# Reasoning through mutations in an antibody against a ribonuclease P protein

The target is the ribonuclease P protein component from Candidatus Bipolaricaulota.

Target sequence: MMNMSPTLGRDHRLRRRRDIAPVFQRGQRLEAPLFSFRILRKEEPTPRLLVVAGRRLGGAVTRNRVKRAVREGFRLHKEAFAYLDTVVIPRKEATRLRPGDLSERLVEEFREVSDGQRNPPHERGLPTEEG

Starting antibody Fv, numbered sequentially along each chain: VH: EVQLVQSGAEVKKPGESLKISCKGSGYDVTKRIIGWVRQMPGKGLEWMGDIFLRSSYIYYSEKFKVQVTISADKSISTAYLQWSSLKASDTAMYYCARMANNEGSAFDYWGQGTLVTVSS VL: DIVMTQTPLSLSVTPGQPASISCRSSQSVELEYGIKYLHWYLQKPGQSPQLLIYEGSNRYEGVPDRFSGSGSGTDFTLKISRVEAEDVGVYYCMQSYDSPKTFGQGTKVEIK

A model of the two together, with the target as the first chain:
């Protein structure tokens, strides 16, 4: 039975400055077709999310539609984000997809660039990650 | 070590087709984005488009969208830039470049460039 | 499209003297939390471009500390504290904030 709540619960939101700042300071940065991600590994399994949807995406209606789709993809697939604090930064191209397609694409892209890792490798000098 | 090796220089006539290549090594090419950048003789740099090799998702600059085709063969870690019918105005240096992860959407590694000369 | 305007377009510098290049964007290339989608490249004569500065102010690995970047919003500056012969070439700023990615026109730096 899926949780049909349209909102992301408090335990899954990355909202305090003390929690957000480390993700930008020490988090691994991952680049994907429709999204940029910043991820920081933690010991707690409960994933937390921040969506940064700037004005480059368009007006408030468009930004809110994209945020909702990202939160929905995250909520339905929390296991993919377990043990991470994740910042999701949608690219303008993301605004061209229907919300359901965008939710699916978020999870697909995240899995592809994070590739089953809960402890992201040190980025400098990173060896090839086998497919 | 990370490398992007491009195919060699080309001399073509207008109307001919051409496909040039960019082969990545030293990293998991399928998890990264490759961009194509044009430099016309004596001019600056122009972004043409990007491709994510794993999914073949492609972003085109609107300027270049109908002029070129970007593609990839992920089994050989190679991105392609292709013209179905070259024009003299396609004479330029063409670079491929890898989008950085830790350097935030910057291009961290560049191929050596492929000079394409189109003359009648 | 975000237009990137560099000044000056050409710069002749006595060796050992400082140089400063301005890059101005037609709209902000900065996102919340201080994310600056502005990067600097050097193209030495006959060579491919190389990354110098990313996200406004961060030196890429191996770039000498005489290169520094600063700025925010729409106004960015690349400084070379002491120009050396190996610094000759064309400097480009690039924004990756919005599609299409766009470069400035380039600033040619020459000695003397």
């Amino acid at each position: 039975m899926m949780n049909m709540s349209p909102t992301l619960g408090r335990d899954h939101r990355l909202r305090r400055r003390r929690d957000i700042a480390p993700v930008f300071q020490r988090g691994q940065r991952l680049e994907a077709p429709l999204f940029s991600f910043r991820i920081l590994r933690k010991e707690e399994p409960t994933p937390r999310l921040l969506v940064v949807a700037g004005r480059r995406l368009g007006g408030a209606v468009t930004r809110n539609r994209v945020k909702r789709a990202v939160r929905e993809g995250f909520r339905l697939h929390k296991e993919a984000f377990a043990y991470l604090d994740t910042v999701v930064i949608p690219r303008k191209e993301a605004t061209r997809l229907r919300p359901g397609d965008l939710s699916e694409r978020l999870v697909e892209e995240f899995r592809e660039v994070s590739d089953g890792q809960r402890n992201p490798p040190h980025e400098r000098g990173l060896p090839t990650e086998e497919g | 070590e990370v490398q992007l090796v491009q195919s060699g220089a080309e001399v073509k006539k207008p109307g001919e087709s051409l496909k040039i290549s960019c082969k990545g090594s030293g990293y998991d090419v399928t998890k990264r984005i490759i961009g194509w950048v044009r430099q016309m003789p004596g001019k600056g740099l122009e972004w043409m488009g990007d491709i994510f090799l794993r999914s073949s998702y492609i972003y085109y600059s609107e300027k270049f969208k109908v002029q070129v085709t970007i593609s990839a063969d992920k089994s050989i870690s190679t991105a392609y830039l292709q013209w179905s019918s070259l024009k003299a105005s396609d004479t330029a240096m063409y670079y491929c470049a890898r989008m950085a992860n830790n350097e935030g959407s910057a291009f961290d590694y560049w191929g050596q460039g492929t000079l394409v000369t189109v003359s009648s | 499209d975000i237009v990137m305007t560099q000044t000056p377009l050409s710069l002749s510098v006595t060796p050992g003297q400082p140089a400063s290049i301005s890059c101005r964007s037609s709209q902000s290339v900065e996102l919340e939390y201080g994310i600056k989608y502005l990067h600097w490249y050097l193209q030495k004569p006959g060579q491919s471009p190389q990354l110098l500065i990313y996200e406004g102010s961060n030196r890429y690995e191996g770039v000498p500390d005489r290169f520094s970047g600063s700025g925010s919003g729409t106004d960015f500056t690349l400084k070379i504290s002491r120009v050396e012969a190996e610094d000759v070439g064309v400097y480009y700023c690039m924004q990756s904030y919005d599609s299409p990615k766009t470069f400035g026109q380039g600033t040619k730096v020459e000695i003397k």

Every structure and binding change described here is a computational prediction, not an experimental observation.

## Candidate 1

Q: The parent sequence, meaning the best design so far, is initially the starting antibody. Its heavy G104, in CDR-H3, grazes target R29 and E31. Good or bad for binding: heavy G104P?

A: Bad, the model predicts. Proline only brushes R29. Heavy I33 and F52 gain contacts, while heavy Y57 loses target L34. The loop may need the backbone freedom that glycine allows and proline restricts.

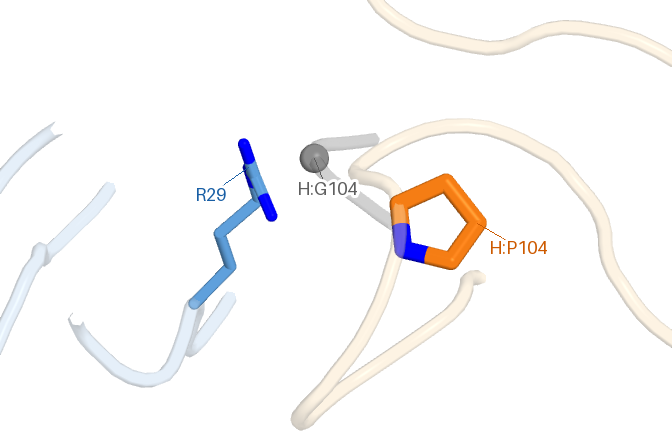
Heavy G104P near target R29, with the old binder overlaid on the new pose, the old residue gray, the new one orange and the target blue. Only one of the repeated predictions is pictured each time, with dashes for its possible hydrogen bonds; the text counts only contacts that most of the models share.

## Candidate 2

Q: Heavy G26 in CDR-H1 skims target L126. Light Y97 in CDR-L3 rests against target R56 and makes a backbone hydrogen bond to it. State whether heavy G26M/light Y97Q is favourable or unfavourable for binding.

A: Neither; it looks neutral in the model, so the parent sequence stays. Methionine finds no steady partner. Glutamine loses the hydrogen bond but still lies against R56, now joined by light L31, which may compensate.

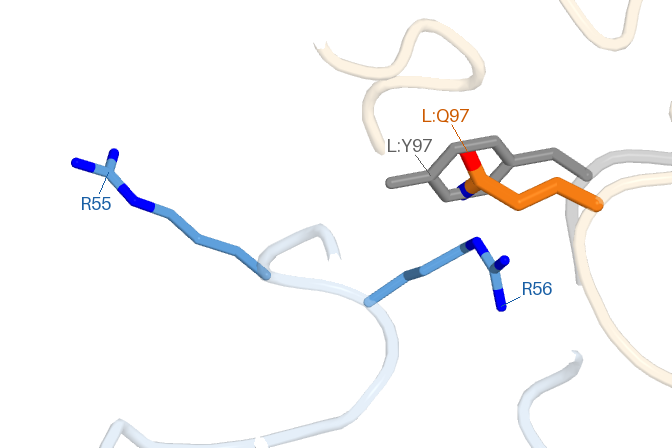
Light Y97Q beside target R55 and R56.

## Candidate 3

Q: Light Y33 in CDR-L1 covers a hydrophobic patch of target I20, F24, L50 and V52. Light S99 in CDR-L3 just reaches target E93. With light Y33V/S99T, is binding tightened or loosened?

A: Seemingly neither, as computed. Valine retains only F24 and V52, while threonine hydrogen-bonds to E93. That bond and extra packing by heavy F52 and light L31 may offset the reduced coverage.

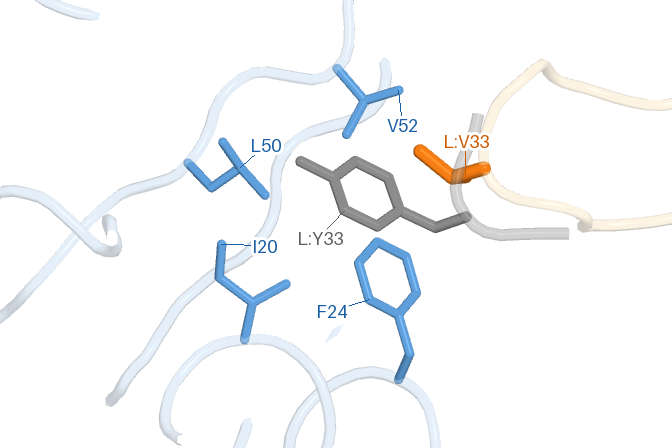
Light Y33V with target I20, F24, L50 and V52.

## Candidate 4

Q: Heavy D28 in CDR-H1 contacts target E129, and light Y97 holds target R56. Good or bad for binding: heavy D28T/light Y97F?

A: Neither good nor bad, by prediction. Threonine merely grazes target E130. Phenylalanine preserves both the packing and the backbone hydrogen bond with R56, suggesting that the tyrosine hydroxyl is dispensable.

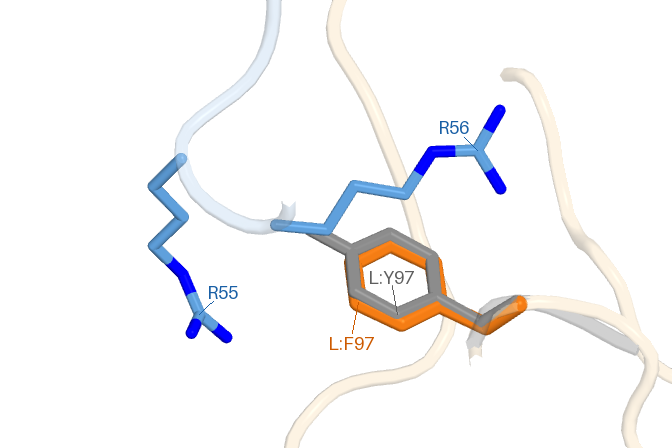
Light Y97F next to target R55 and R56.

## Candidate 5

Q: Heavy E103 in CDR-H3 makes marginal contact with target R29, and light Y97 leans on target R56. State whether heavy E103D/light Y97W is favourable or unfavourable for binding.

A: Unfavourable, according to the model. Aspartate has no steady contact, and tryptophan keeps the tyrosine's interactions with R56. The contacts do not explain the decline, and either mutation could be responsible.

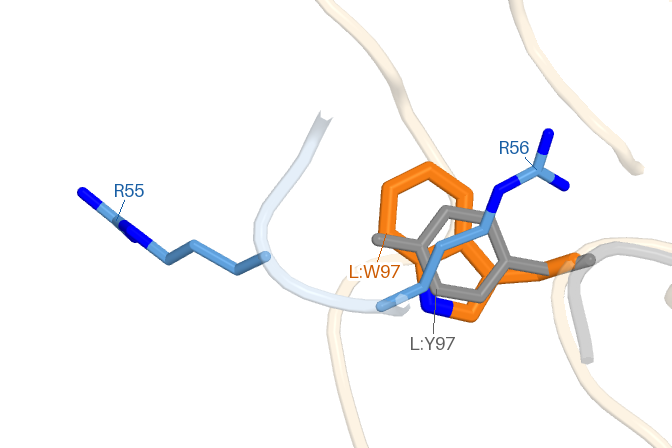
Light Y97W alongside target R55 and R56.

## Candidate 6

Q: In CDR-H2, heavy F52 sits against target P33, and heavy Y57 against target P33 and L34. With heavy F52W/Y57F, is binding tightened or loosened?

A: Neither is predicted. Tryptophan additionally reaches target E109 and E112, phenylalanine keeps its neighbours, and heavy R54 gains a salt bridge to E112. However, heavy Y59 loses its packing against P33 and its hydrogen bonds to the P33 and L34 backbone. Gains and losses plausibly cancel.

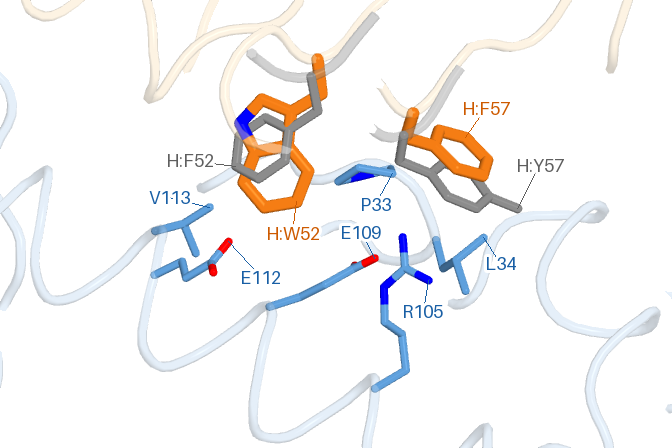
Heavy F52W/Y57F with target P33, L34, E109 and E112.

## Candidate 7

Q: Heavy I33 in CDR-H1 rests on target A32, while heavy E103 brushes target R29. Good or bad for binding: heavy I33L/E103Q?

A: Neither good nor bad in the calculation. Leucine only skims target A32 and R91, and glutamine still brushes R29. The negative charge at heavy 103 seems to add little, despite the nearby arginine.

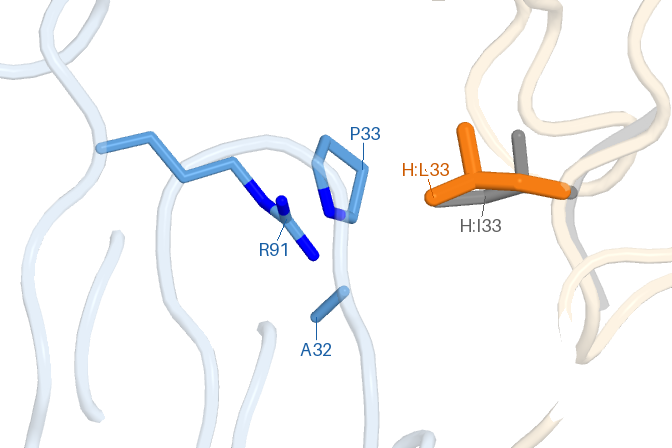
Heavy I33L near target A32, P33 and R91.

## Candidate 8

Q: Heavy S105 in CDR-H3 lightly touches target E31 and R91. Light I35 in CDR-L1 lies against target F24. State whether heavy S105R/light I35W is favourable or unfavourable for binding.

A: Strongly unfavourable, the model predicts. The complex cannot be placed reliably, so the new contacts are unknown. Both side chains grow considerably, and either might crowd the interface.

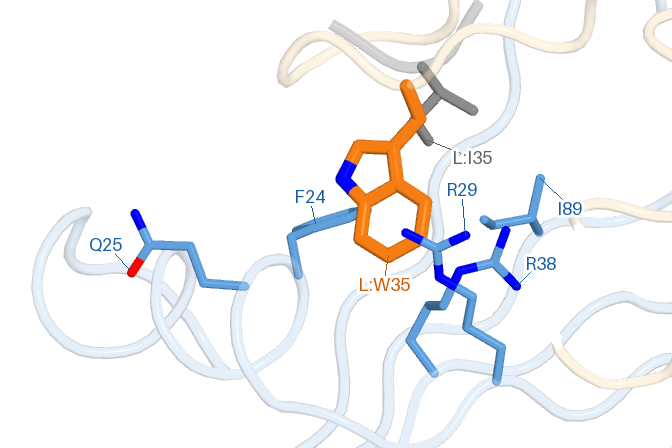
Light I35W with target F24, Q25, R29, R38 and I89.

## Candidate 9

Q: Heavy R54 in CDR-H2 lies along target E112, and light Y97 engages target R56. With heavy R54G/light Y97V, is binding tightened or loosened?

A: Seemingly neither, as modelled. Both new residues scarcely reach those partners, and the backbone hydrogen bond to R56 disappears. New packing may make up the difference: heavy F52 meets target E112 and V113, and heavy N101 meets target R29.

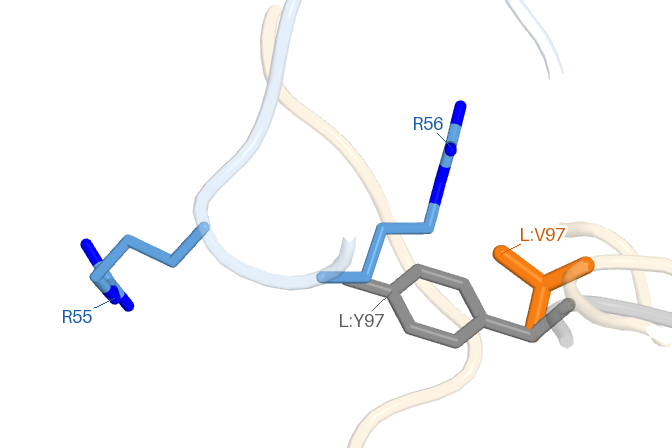
Light Y97V beside target R55 and R56.

## Candidate 10

Q: In CDR-H3, heavy A100 grazes target E31, and heavy E103 grazes target R29. Good or bad for binding: heavy A100S/E103A?

A: Good, by prediction, and both mutations enter the parent sequence. Serine still only grazes E31, alanine has no steady partner, and heavy N102 loses its backbone hydrogen bond to R29. These contacts do not account for the gain. Removing a negative charge near acidic E31 could contribute, but the neutral result with E103Q in candidate 7 argues against charge alone.

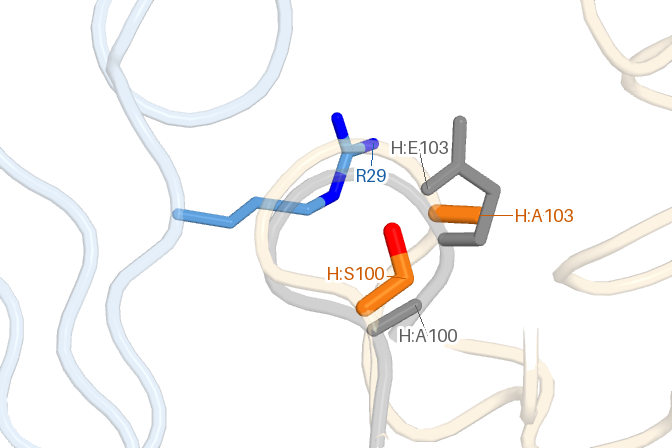
Heavy A100S/E103A with target R29.

## Candidate 11

Q: In CDR-L1, light Y33 covers target I20, F24, L50 and V52, while light Y37 just reaches target R56 and I89. State whether light Y33R/Y37H is favourable or unfavourable for binding.

A: Strongly unfavourable in the model, and the pair is dropped. No trustworthy bound arrangement emerges. Burying charged arginine in a hydrophobic patch is a likely cost, since nonpolar valine is tolerated there in candidate 3, although Y37H may share the blame.

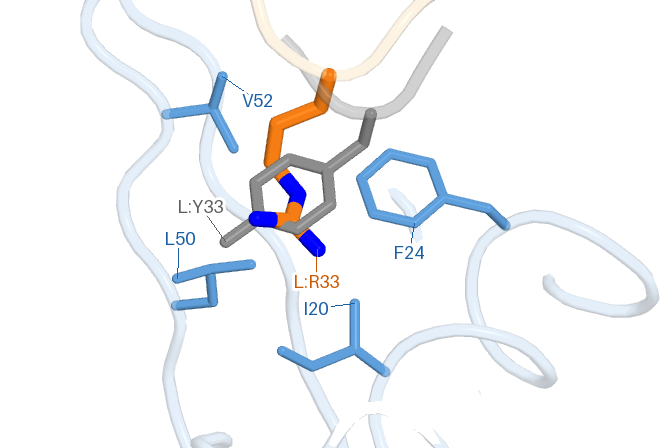
Light Y33R with target I20, F24, L50 and V52.

## Candidate 12

Q: Heavy Y57 now contacts target P33, L34 and R105, and light I35 rests on target F24. With heavy Y57F/light I35F, is binding tightened or loosened?

A: Loosened, by the look of the prediction. Heavy F57 loses P33, and light F35 trades F24 for target R38. Gains elsewhere, including a salt bridge from heavy R54 to target E112, do not rescue the pair. Since Y57F is tolerated in candidate 6, leaving the hydrophobic F24 may be the greater cost, though neither mutation is tested alone.

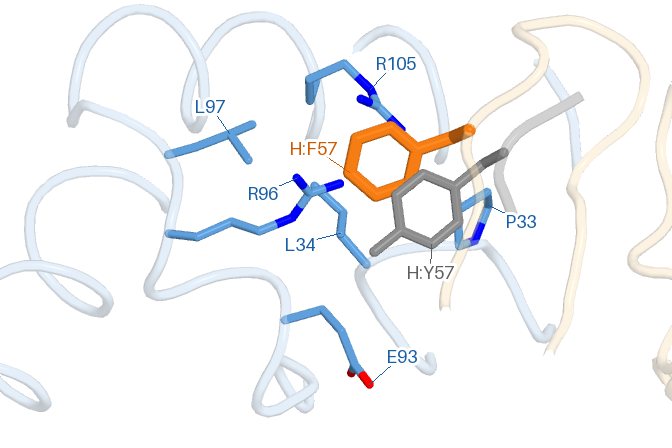
Heavy Y57F near target P33, L34 and R105.

## Candidate 13

Q: Heavy R32 in CDR-H1 forms a salt bridge with target E130, and heavy G104 skims target R29 and E31. Good or bad for binding: heavy R32H/G104H?

A: Bad, as computed. Heavy H32 has no steady target contact. Heavy H104 presses against target R38 and hydrogen-bonds to it, but heavy N101 loses its bond to the E31 backbone. Losing that bond and the salt bridge may outweigh the new interaction.

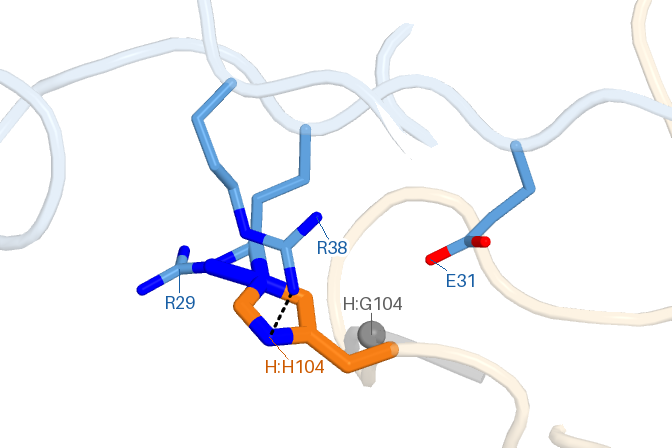
Heavy G104H among target R29, E31 and R38.

## Candidate 14

Q: Heavy I33 contacts target A32, and heavy G104 sits at the edge of target R29 and E31. State whether heavy I33L/G104F is favourable or unfavourable for binding.

A: Unfavourable, the calculation says. Leucine keeps A32, and phenylalanine spreads over target R29, S36, R38 and I89. Heavy N102 and S105 gain backbone hydrogen bonds, yet heavy N101 again loses its bond to the E31 backbone. With I33L tolerated in candidate 7, suspicion falls on replacing the glycine, which may distort the loop even as contacts increase.

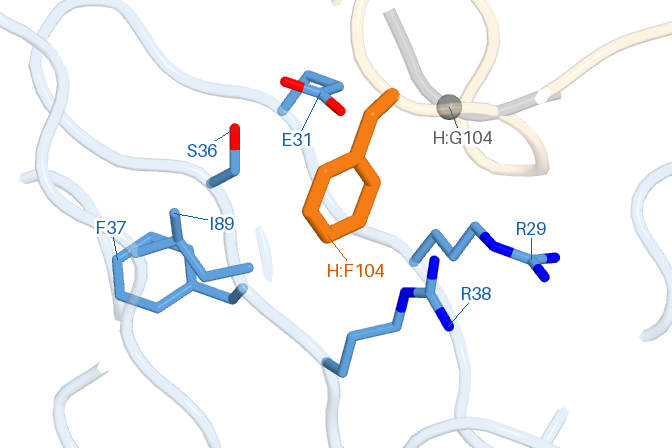
Heavy G104F with target R29, E31, S36, R38 and I89.

## Candidate 15

Q: Heavy I33 has target A32 as its packing partner. With heavy I33F, is binding tightened or loosened?

A: Tightened, by the look of the model, and this lone mutation joins the parent sequence. The ring spans target A32 and P33. Heavy R54 gains a salt bridge to target E112, heavy Y59 meets target R91, and heavy S100 hydrogen-bonds to the backbone of target G131. A flat aromatic face probably covers alanine and proline better than branched isoleucine or leucine can.

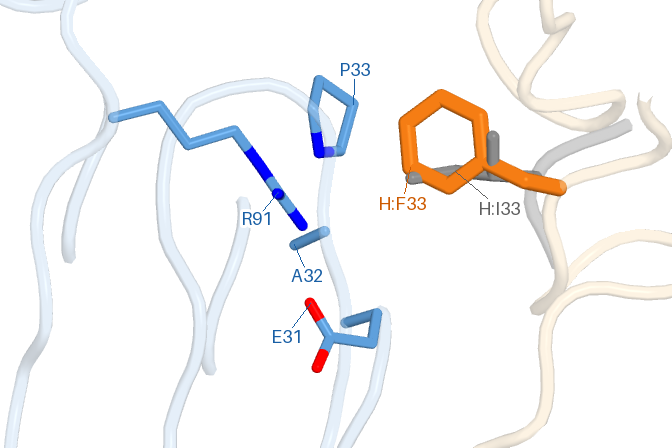
Heavy I33F beside target E31, A32, P33 and R91.

## Candidate 16

Q: Heavy R98 in CDR-H3 hydrogen-bonds to the backbone of target G131, and heavy G104 brushes target R29 and E31. Good or bad for binding: heavy R98K/G104D?

A: Bad, the model predicts. Lysine has no steady contact. Aspartate hydrogen-bonds to target S36 and forms a salt bridge with target R38, but sits close to negatively charged E31. Heavy N101 loses its packing against target R29 and L30, and heavy S100 lets go of G131. Repulsion may contribute, but every replacement of G104 accompanies a decline, suggesting that the loop needs glycine.

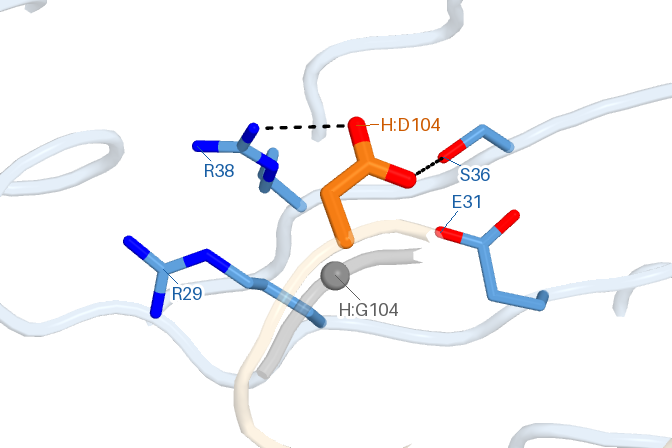
Heavy G104D among target R29, E31, S36 and R38.

## Candidate 17

Q: Heavy Y57 lies against target P33 and L34, and heavy R98 bonds to the backbone of target G131. State whether heavy Y57M/R98Q is favourable or unfavourable for binding.

A: Favourable, by prediction, and both mutations are kept. Methionine retains P33 and L34, while glutamine has no steady partner. Heavy K31 gains packing against target E112, heavy F33 takes over from heavy M99 against target E31, and heavy S100 loses its bond to G131. Flexible, nonpolar methionine may fit this surface more comfortably, but the effects of the two mutations cannot be separated.

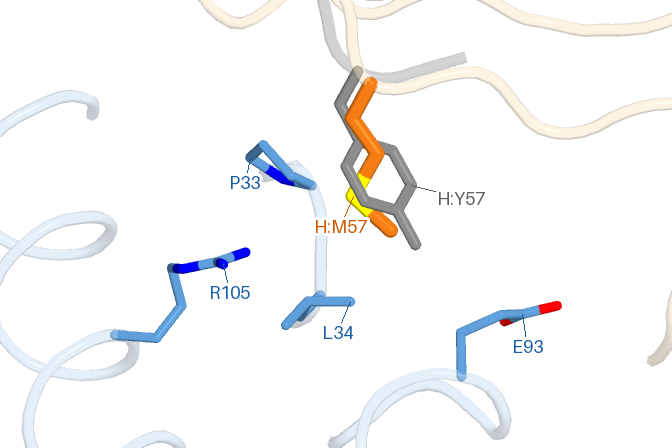
Heavy Y57M with target P33, L34, E93 and R105.

## What the target wants from a binder

Candidate 17 is the best design, with predicted binding far better than the start's. It carries heavy I33F/Y57M/R98Q/A100S/E103A and an unchanged light chain.

Final sequence: VH: EVQLVQSGAEVKKPGESLKISCKGSGYDVTKRFIGWVRQMPGKGLEWMGDIFLRSSMIYYSEKFKVQVTISADKSISTAYLQWSSLKASDTAMYYCAQMSNNAGSAFDYWGQGTLVTVSS VL: DIVMTQTPLSLSVTPGQPASISCRSSQSVELEYGIKYLHWYLQKPGQSPQLLIYEGSNRYEGVPDRFSGSGSGTDFTLKISRVEAEDVGVYYCMQSYDSPKTFGQGTKVEIK

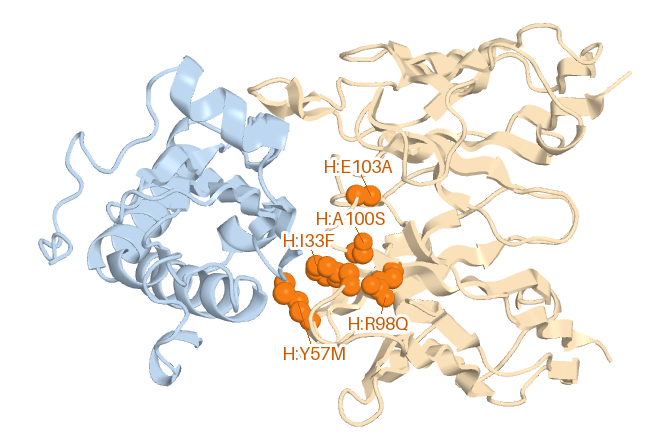
The whole final complex, with the target pale blue, the binder pale orange and side chains that differ from the start as orange spheres.

The predictions favour nonpolar cover over target A32, P33 and L34. An aromatic ring at heavy 33 has the clearest support, accompanied by heavy F52 and M57. Beside them, the polar side chains of heavy Y59 and N101 hydrogen-bond to the target backbone.

On the hydrophobic patch around target F24 and V52, they favour keeping light L31, Y33 and I35. Complementary charges complete the modelled interface: light E55 pairs with target R29 and R38, light D98 with target K92, and heavy R54 with target E112. Heavy 54 and light 97 nevertheless appear to tolerate smaller residues.

In CDR-H3, the predictions favour small residues, with heavy S100 and A103 together and glycine at heavy 104. They argue against replacing that glycine, even to gain contacts. More tentatively, because the evidence comes from paired mutations, they also disfavour arginine at light 33 or heavy 105 and bulky aromatics at light 35.